The site on this BON domain-containing protein from Rhodobacterales posed an awkward chemical problem. Its largely helical surface was crowded with arginine, histidine and glutamine, side chains that are comfortable in water, and a binder had to compensate for whatever water it stripped from them. Every structure and outcome here was computed, and none was measured.

The target sequence: MPRNVWHRLREAEAVTVTRRLPVQFDLEARTEVATTGPVSLTRVAHQVRQDMWRGLQGVRGFSPAVRVELRTGGVCIIAGGRIDGAAPTEATLHRLQRLLESRAHQGRWLRHAALDPSARERGCACT

The starting minibinder, of 65 residues: SDLKFRRDVRKLVDELIKKGIVGDDILFILDDWVQENYPKVSWDEMDRKKALAMKMFKEEYRRRN

The predicted pose of the binder on its target:
């Protein structure tokens, strides 16, 4: 069984989860998400990383990175990563922006990152 | 099948507990394993499988501690 090969870089008010070092955002998109309770920055980064990987399948040479910064009343999510070869296309950037701004995905990220375990178990009232 | 899924997760859970892996490393390993092995399921089914794997880990951890 492999160990987790993701690099986790912790700072006072931020966490970066990245496939490769150094952290490099050839592709980069941002969103700010309000929170109502405490969340784990690492778990937010994990959730975004997984959805980004699924949502951006087919992007050649892509190595994901997600940085989550604590903000007053919420978090700032910076997602993207390294792309070997040609610069990212405008279409790829648009797909990432749409993912980051999706309220359905944001809700799921925050539920799974909530520090209250019962909120994680009961919060998925999917419609 | 679900039988194969549960068998494979049980093996992974056993290894994680024996190695003393805890915290967010458990989450990363289980979620990545599910997504790697079931990449084409719906978003809802992916969430269901990830939740089941974590539940299986928590139940087995409690049985041993």

The binder met the site mainly through its second and third helices and the loop between them. Each mutant was made from the best design up to that point, the parent, and compared with it.

The first mutant changed Q to N at position 35, in the second helix, where the glutamine lay against target Q50 and hydrogen-bonded to its backbone. Computed binding went down. The asparagine hardly reached Q50, probably because its amide sat on a side chain one methylene shorter.

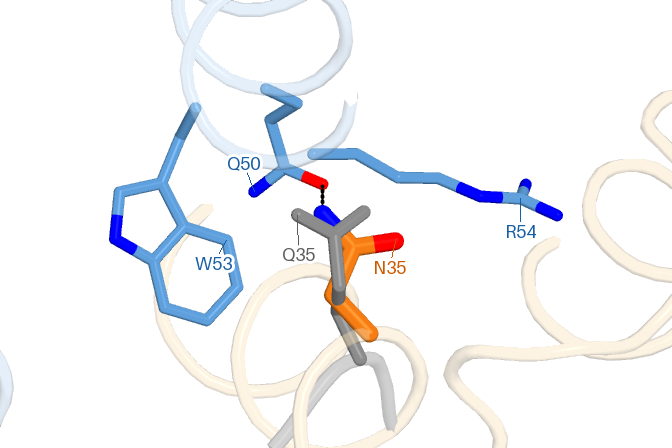
Q to N at position 35, with the old side chain gray, the new one orange, and target Q50, W53 and R54 blue. Each close-up shows one of several predicted models, with close polar atoms joined by dashes; only those that persist from model to model count as bonds in the text.

Next came I to A at position 29 with M to L at position 56. The isoleucine, in the second helix, grazed target M1, while the methionine, in the third, had no lasting target contact. This mutant was superior by the score and became the parent. Neither new residue engaged the target, and binder E15 lost its packing against M1, so the contacts did not explain the gain.

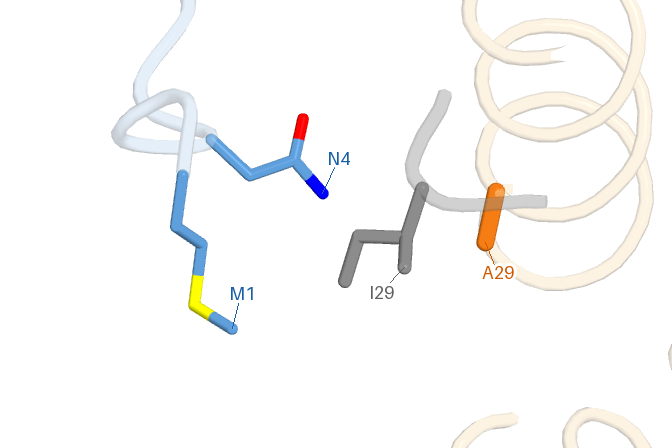
I to A at position 29, with target M1 and N4.

W to E at position 43 replaced a third-helix tryptophan that rested on target D51, R54 and H105. Computed binding stayed about level, and the parent was kept. The glutamate hydrogen-bonded to H105 and formed a salt bridge with target R108, suggesting that polar contacts could stand in for the large ring.

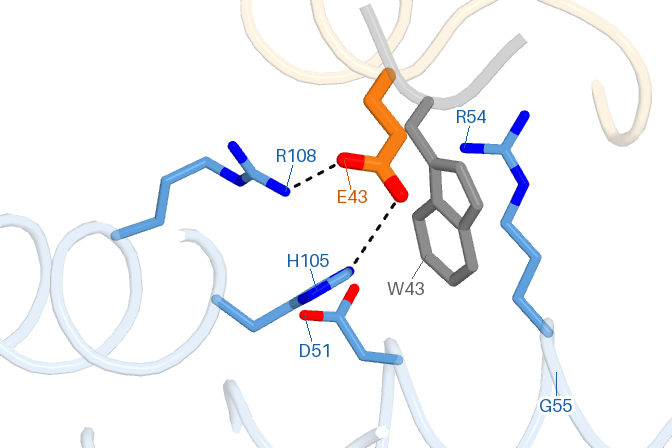
W to E at position 43, among target D51, R54, H105 and R108.

Two lysines changed together, K to D at position 40 and K to T at position 50. The former, in the loop, brushed target R54; the latter, in the third helix, hydrogen-bonded to target Q50. The pair was predicted to diminish binding severely and was dropped. The binder could no longer be placed reliably. Losing the lysine's reach to Q50 may have mattered, but neither edit was tested alone.

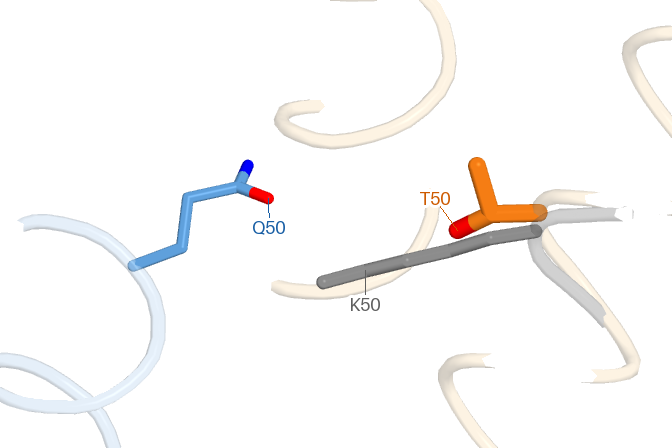
K to T at position 50, laid onto the parent's pose beside target Q50.

In the loop, P to G at position 39 removed a proline that only skimmed target R54 and Q57. The edit was predicted to be harmless but offered no advantage, so the proline stayed. The glycine backbone bonded to R54 as that of binder S42 let go, and binder D47 gained a salt bridge to target R111. Gains and losses apparently balanced.

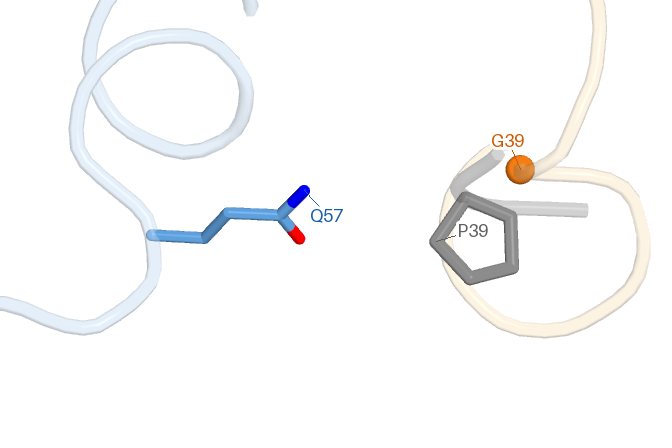
P to G at position 39, near target Q57.

Another mutant combined D to Q at position 32 with Q to N at position 35. Both old residues hydrogen-bonded to target Q50, and the aspartate also paired with target R49. Computed binding went down steeply, and no dependable bound arrangement emerged. Neutralizing the partner of R49 was a plausible cause, although the edit at 35 had already been unfavorable alone.

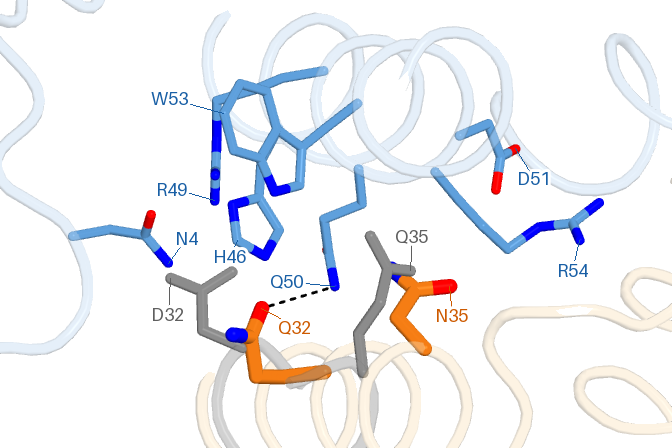
D to Q at position 32 and Q to N at position 35, with target R49, Q50 and R54.

Q to E at position 35 was then paired with V to A at position 41. The glutamine bonded to the backbone of target Q50, and the loop valine used its own backbone to bond to target R54. The result was far inferior by the score, with no trustworthy placement of the binder. Glutamate cannot donate a hydrogen bond as an amide does, and alanine may have supported the loop less well; either could have contributed.

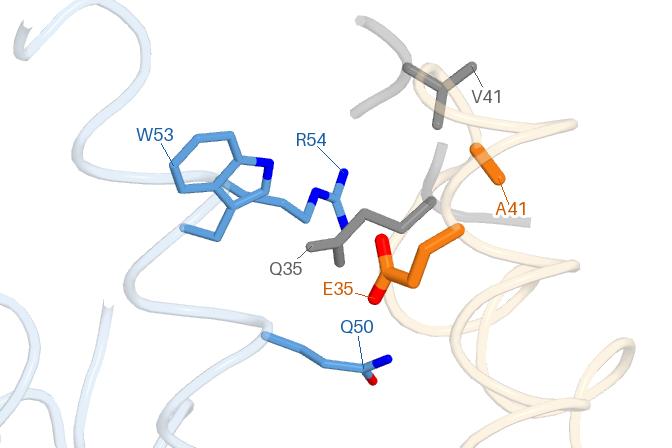
Q to E at position 35 and V to A at position 41, with target Q50, W53 and R54.

Two acids became amides in D to N at position 31 and D to N at position 47. Binder D31 lay against target H46 and hydrogen-bonded to it, while binder D47 formed a salt bridge with target R108. The edits were expected to reduce affinity greatly. The binder shifted, its N31 merely grazed target Q50, and its N47 held R108 through packing and a hydrogen bond. Giving up negative charge probably suited this cationic surface poorly.

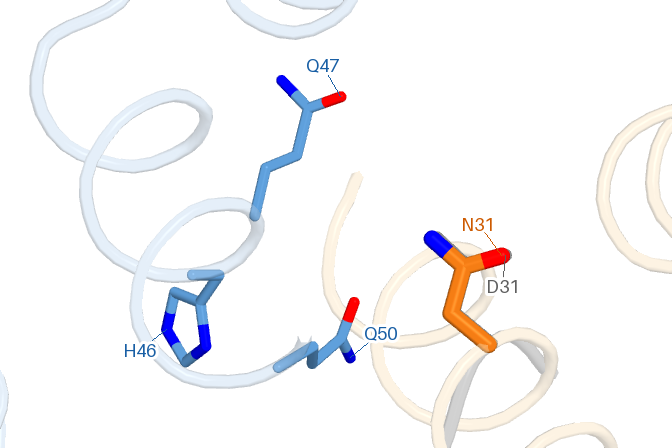
D to N at position 31, with target H46, Q47 and Q50.

Q to S at position 35 came with Y to H at position 61, altering the glutamine on target Q50 and a third-helix tyrosine with no persistent target contact. Together they were predicted to be harmful. Serine still hydrogen-bonded to Q50 but no longer nestled against it, and the histidine stayed out of the interface. The lost packing was a possible reason, as was an effect of the histidine on the fold.

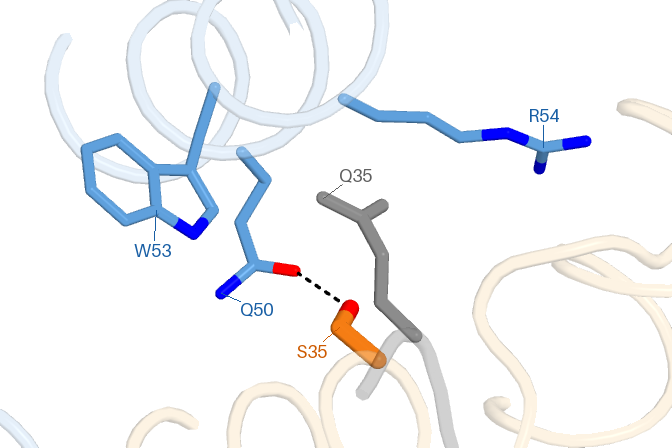
Q to S at position 35, beside target Q50, W53 and R54.

F to L at position 28 exchanged a second-helix ring that lay across target R8, T42 and H46. This edit was predicted to diminish binding. Leucine retained only H46, and the binder moved, its D31 bonding to target Q47 instead of H46. The broad ring seemed to help hold the helix in register, and new contacts with target R111 and H112 did not compensate.

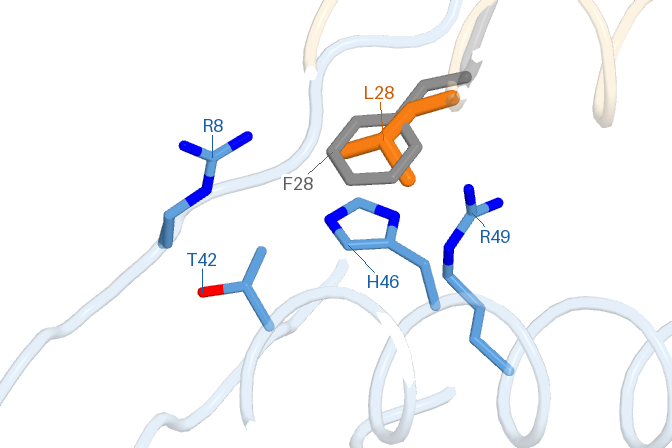
F to L at position 28, with target R8, T42, H46 and R49.

The following mutant carried D to S at position 25 and K to R at position 40. The aspartate formed a salt bridge with target R8, and the lysine made only glancing contact with target R54. It was inferior by the score. Serine kept a hydrogen bond to R8, and the new arginine engaged R54 no better. A weaker link to R8 and a more positive binder were both likely costs.

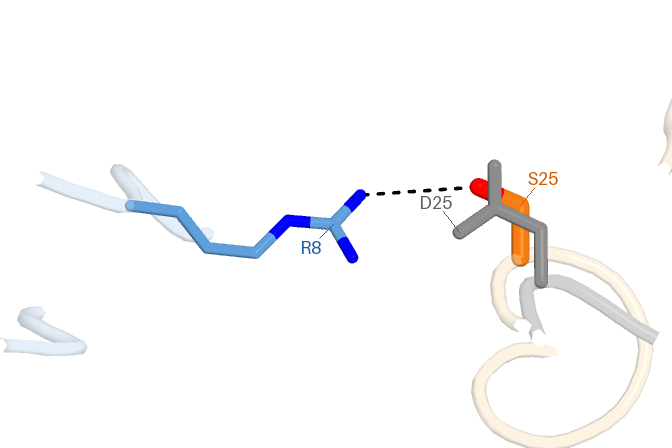
D to S at position 25, beside target R8.

W to N at position 43 again replaced the tryptophan lying on target D51, R54 and H105. This edit was expected to enhance affinity, and it was carried forward. Asparagine hydrogen-bonded to R54 and H105 and leaned on target R108, while binder Q35 gained packing against R54. Since glutamate had only broken even, the benefit probably came from the fit of a short amide rather than from polarity alone.

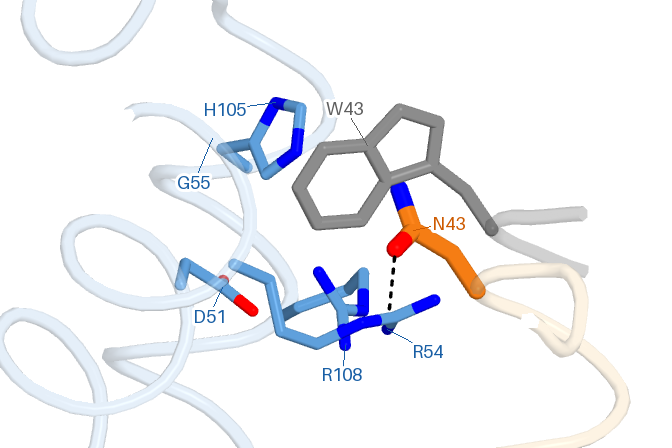
W to N at position 43, among target D51, R54, H105 and R108.

On that parent, D to H at position 32 was combined with K to T at position 55. The aspartate linked target R49 and Q50, whereas the third-helix lysine scarcely met target C126. Computed binding went down sharply, leaving the binder without a convincing position. As with glutamine at 32, removing the charge opposite R49 was the natural suspect, though again a second edit came along.

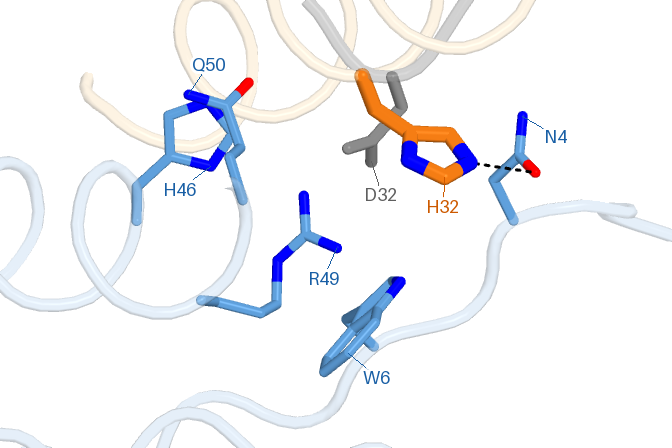
D to H at position 32, with target H46, R49 and Q50.

E to A at position 15 was tried with Q to N at position 35. The first-helix glutamate only brushed target M1; the glutamine bonded to the backbone of target Q50 and rested against Q50 and R54. The pair was predicted to boost binding and gave the new parent. Alanine made no stable contact, but this time asparagine preserved the glutamine's interactions. Binder P39 settled against target W53, binder N43 bonded to target R108, and binder D47 paired with target R111. Perhaps the earlier removal of the tryptophan let the shorter amide fit, but the alanine's share could not be separated.

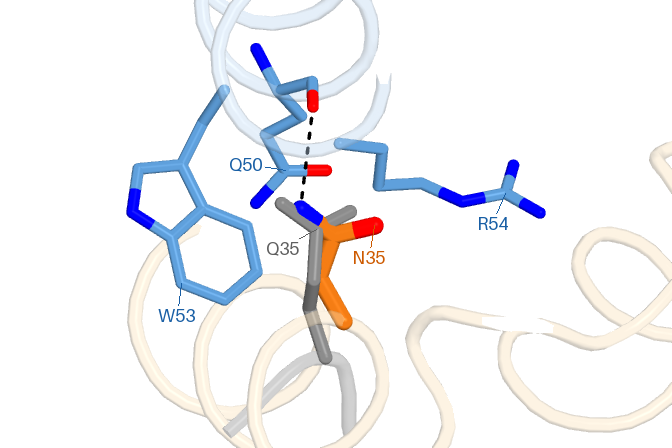
Q to N at position 35, with target Q50, W53 and R54.

F to Q at position 28 and D to S at position 31 altered the ring spanning target R8, T42 and H46 and the acid bonded to H46. Computed binding was essentially unchanged, and neither edit was kept. Glutamine lay against H46, and serine bonded to target Q50. Salt bridges to target R8, R43 and R111 disappeared, while binder N35 and P39 made further contact with target R54. The contacts did not readily explain such tolerance.

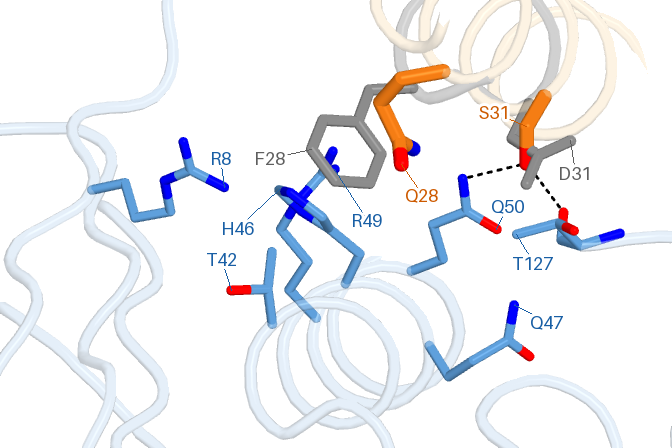
F to Q at position 28 and D to S at position 31, with target R8, T42, H46 and Q50.

In the third helix, M to V at position 46 changed a side chain resting on target R54. The mutant was much inferior by the score. Valine still touched R54, but the loop's backbone bonds rearranged, and binder N43 and D47 lost their bonds to target R108 and R111, respectively. A short, beta-branched residue, less at home in a helix, may have disturbed the surrounding polar network.

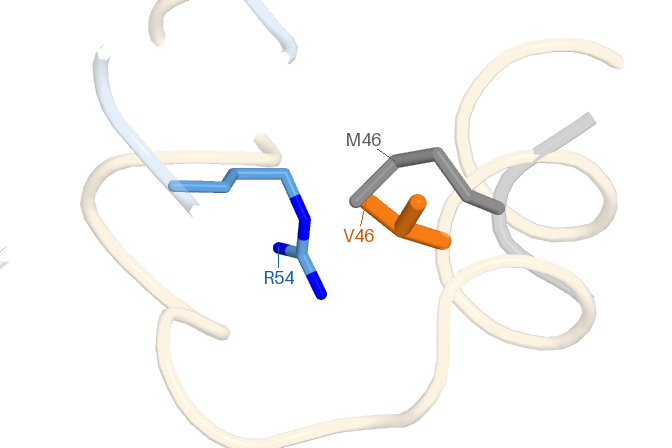
M to V at position 46, beside target R54.

L to N at position 27 accompanied D to Y at position 32. The leucine lay along target R43, and the aspartate held target R49 and Q50. These edits were predicted to be very harmful. Asparagine hardly met R43, tyrosine rested on target N4 and W6, and neighboring binder residues lost their hold on target R8 and the hydrogen bond to target H46. The ring's new packing evidently could not repay the losses along the second helix.

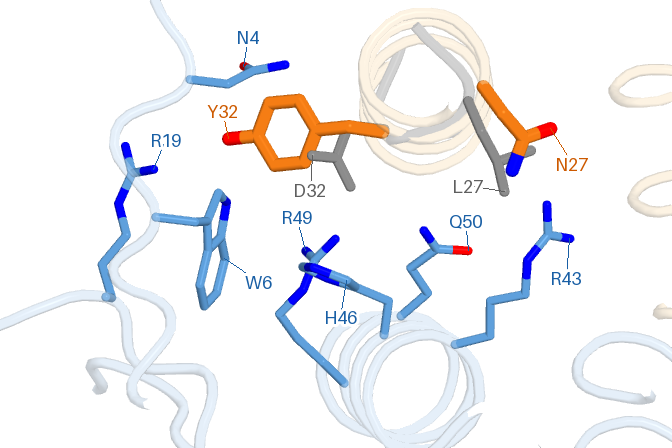
D to Y at position 32 and L to N at position 27, with target N4, W6, R43, R49 and Q50.

D to H at position 31 was coupled with P to E at position 39. The aspartate bonded to target H46; the proline now sat against target W53 and Q57, its backbone bonded to target R54. The combination was expected to reduce affinity substantially. Histidine kept the H46 contacts, and glutamate kept the backbone bond and hydrogen-bonded to Q57. However, the W53 packing vanished, along with a hydrogen bond to target R108 and the salt bridge to target R111, which may have accounted for the decline.

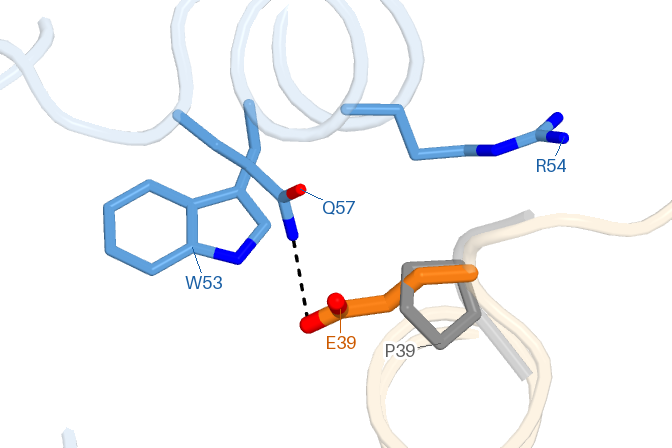
P to E at position 39, with target W53, R54 and Q57.

F to I at position 28 was made with N to D at position 43. The ring covered target R8, T42 and H46, and the amide bonded to target R54, H105 and R108. Computed binding went down by a wide margin. Isoleucine reached only H46; aspartate formed a salt bridge with R54 and kept H105 but lost R108. Both edits may have contributed, and a new ion pair was not enough to rescue the mutant.

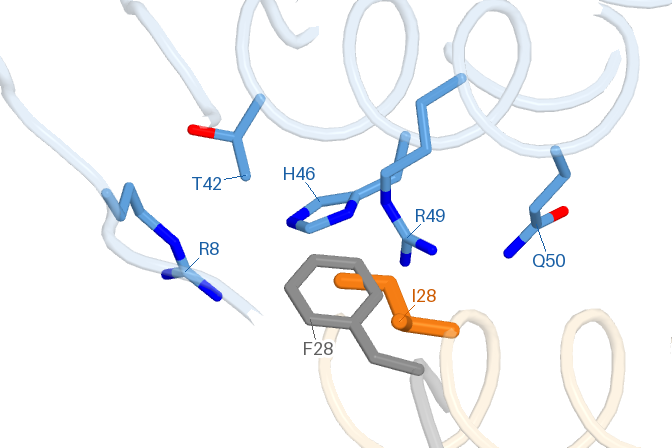
F to I at position 28, with target R8, T42 and H46.

The best design overall, far superior to the start by the score and with a confidently predicted interface, carried E to A at position 15, I to A at position 29, Q to N at position 35, W to N at position 43 and M to L at position 56.

Its sequence: SDLKFRRDVRKLVDALIKKGIVGDDILFALDDWVNENYPKVSNDEMDRKKALAMKLFKEEYRRRN

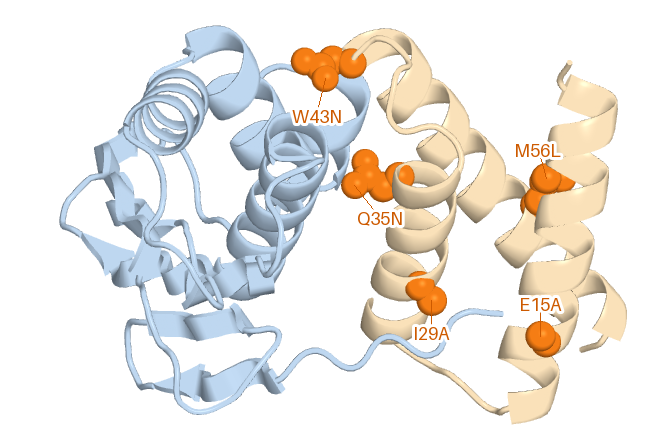
The whole final complex, with the target pale blue, the binder pale orange, and side chains that differ from the start as orange spheres.

The predictions favored a binder that met the target's arginines with well-placed acids: binder D24, D25 and D32 opposite target R43, R8 and R49, respectively, and binder D47 opposite target R108 and R111. Every mutant lacking D32 fared far worse, though each carried another edit. Around target H46 they favored binder F28 and D31, with glutamine and serine together a tolerated alternative, and nearby binder L27 supplied packing against target R43.

Around target Q50 and R54, the favored binder offered a lysine at 50, a flexible methionine at 46 and a neutral amide at 35, whose preferred length appeared to depend on the rest of the design. Asparagine was the best residue tried at 43, linking target R54, H105 and R108, while the loop held R54 through its backbone and laid P39 against target W53. The predictions argued against leucine or isoleucine at 28, valine at 46, and most combinations that stripped acids from the interface. Nor did they reward negative charge for its own sake, since no mutant that introduced a new acid improved on its parent.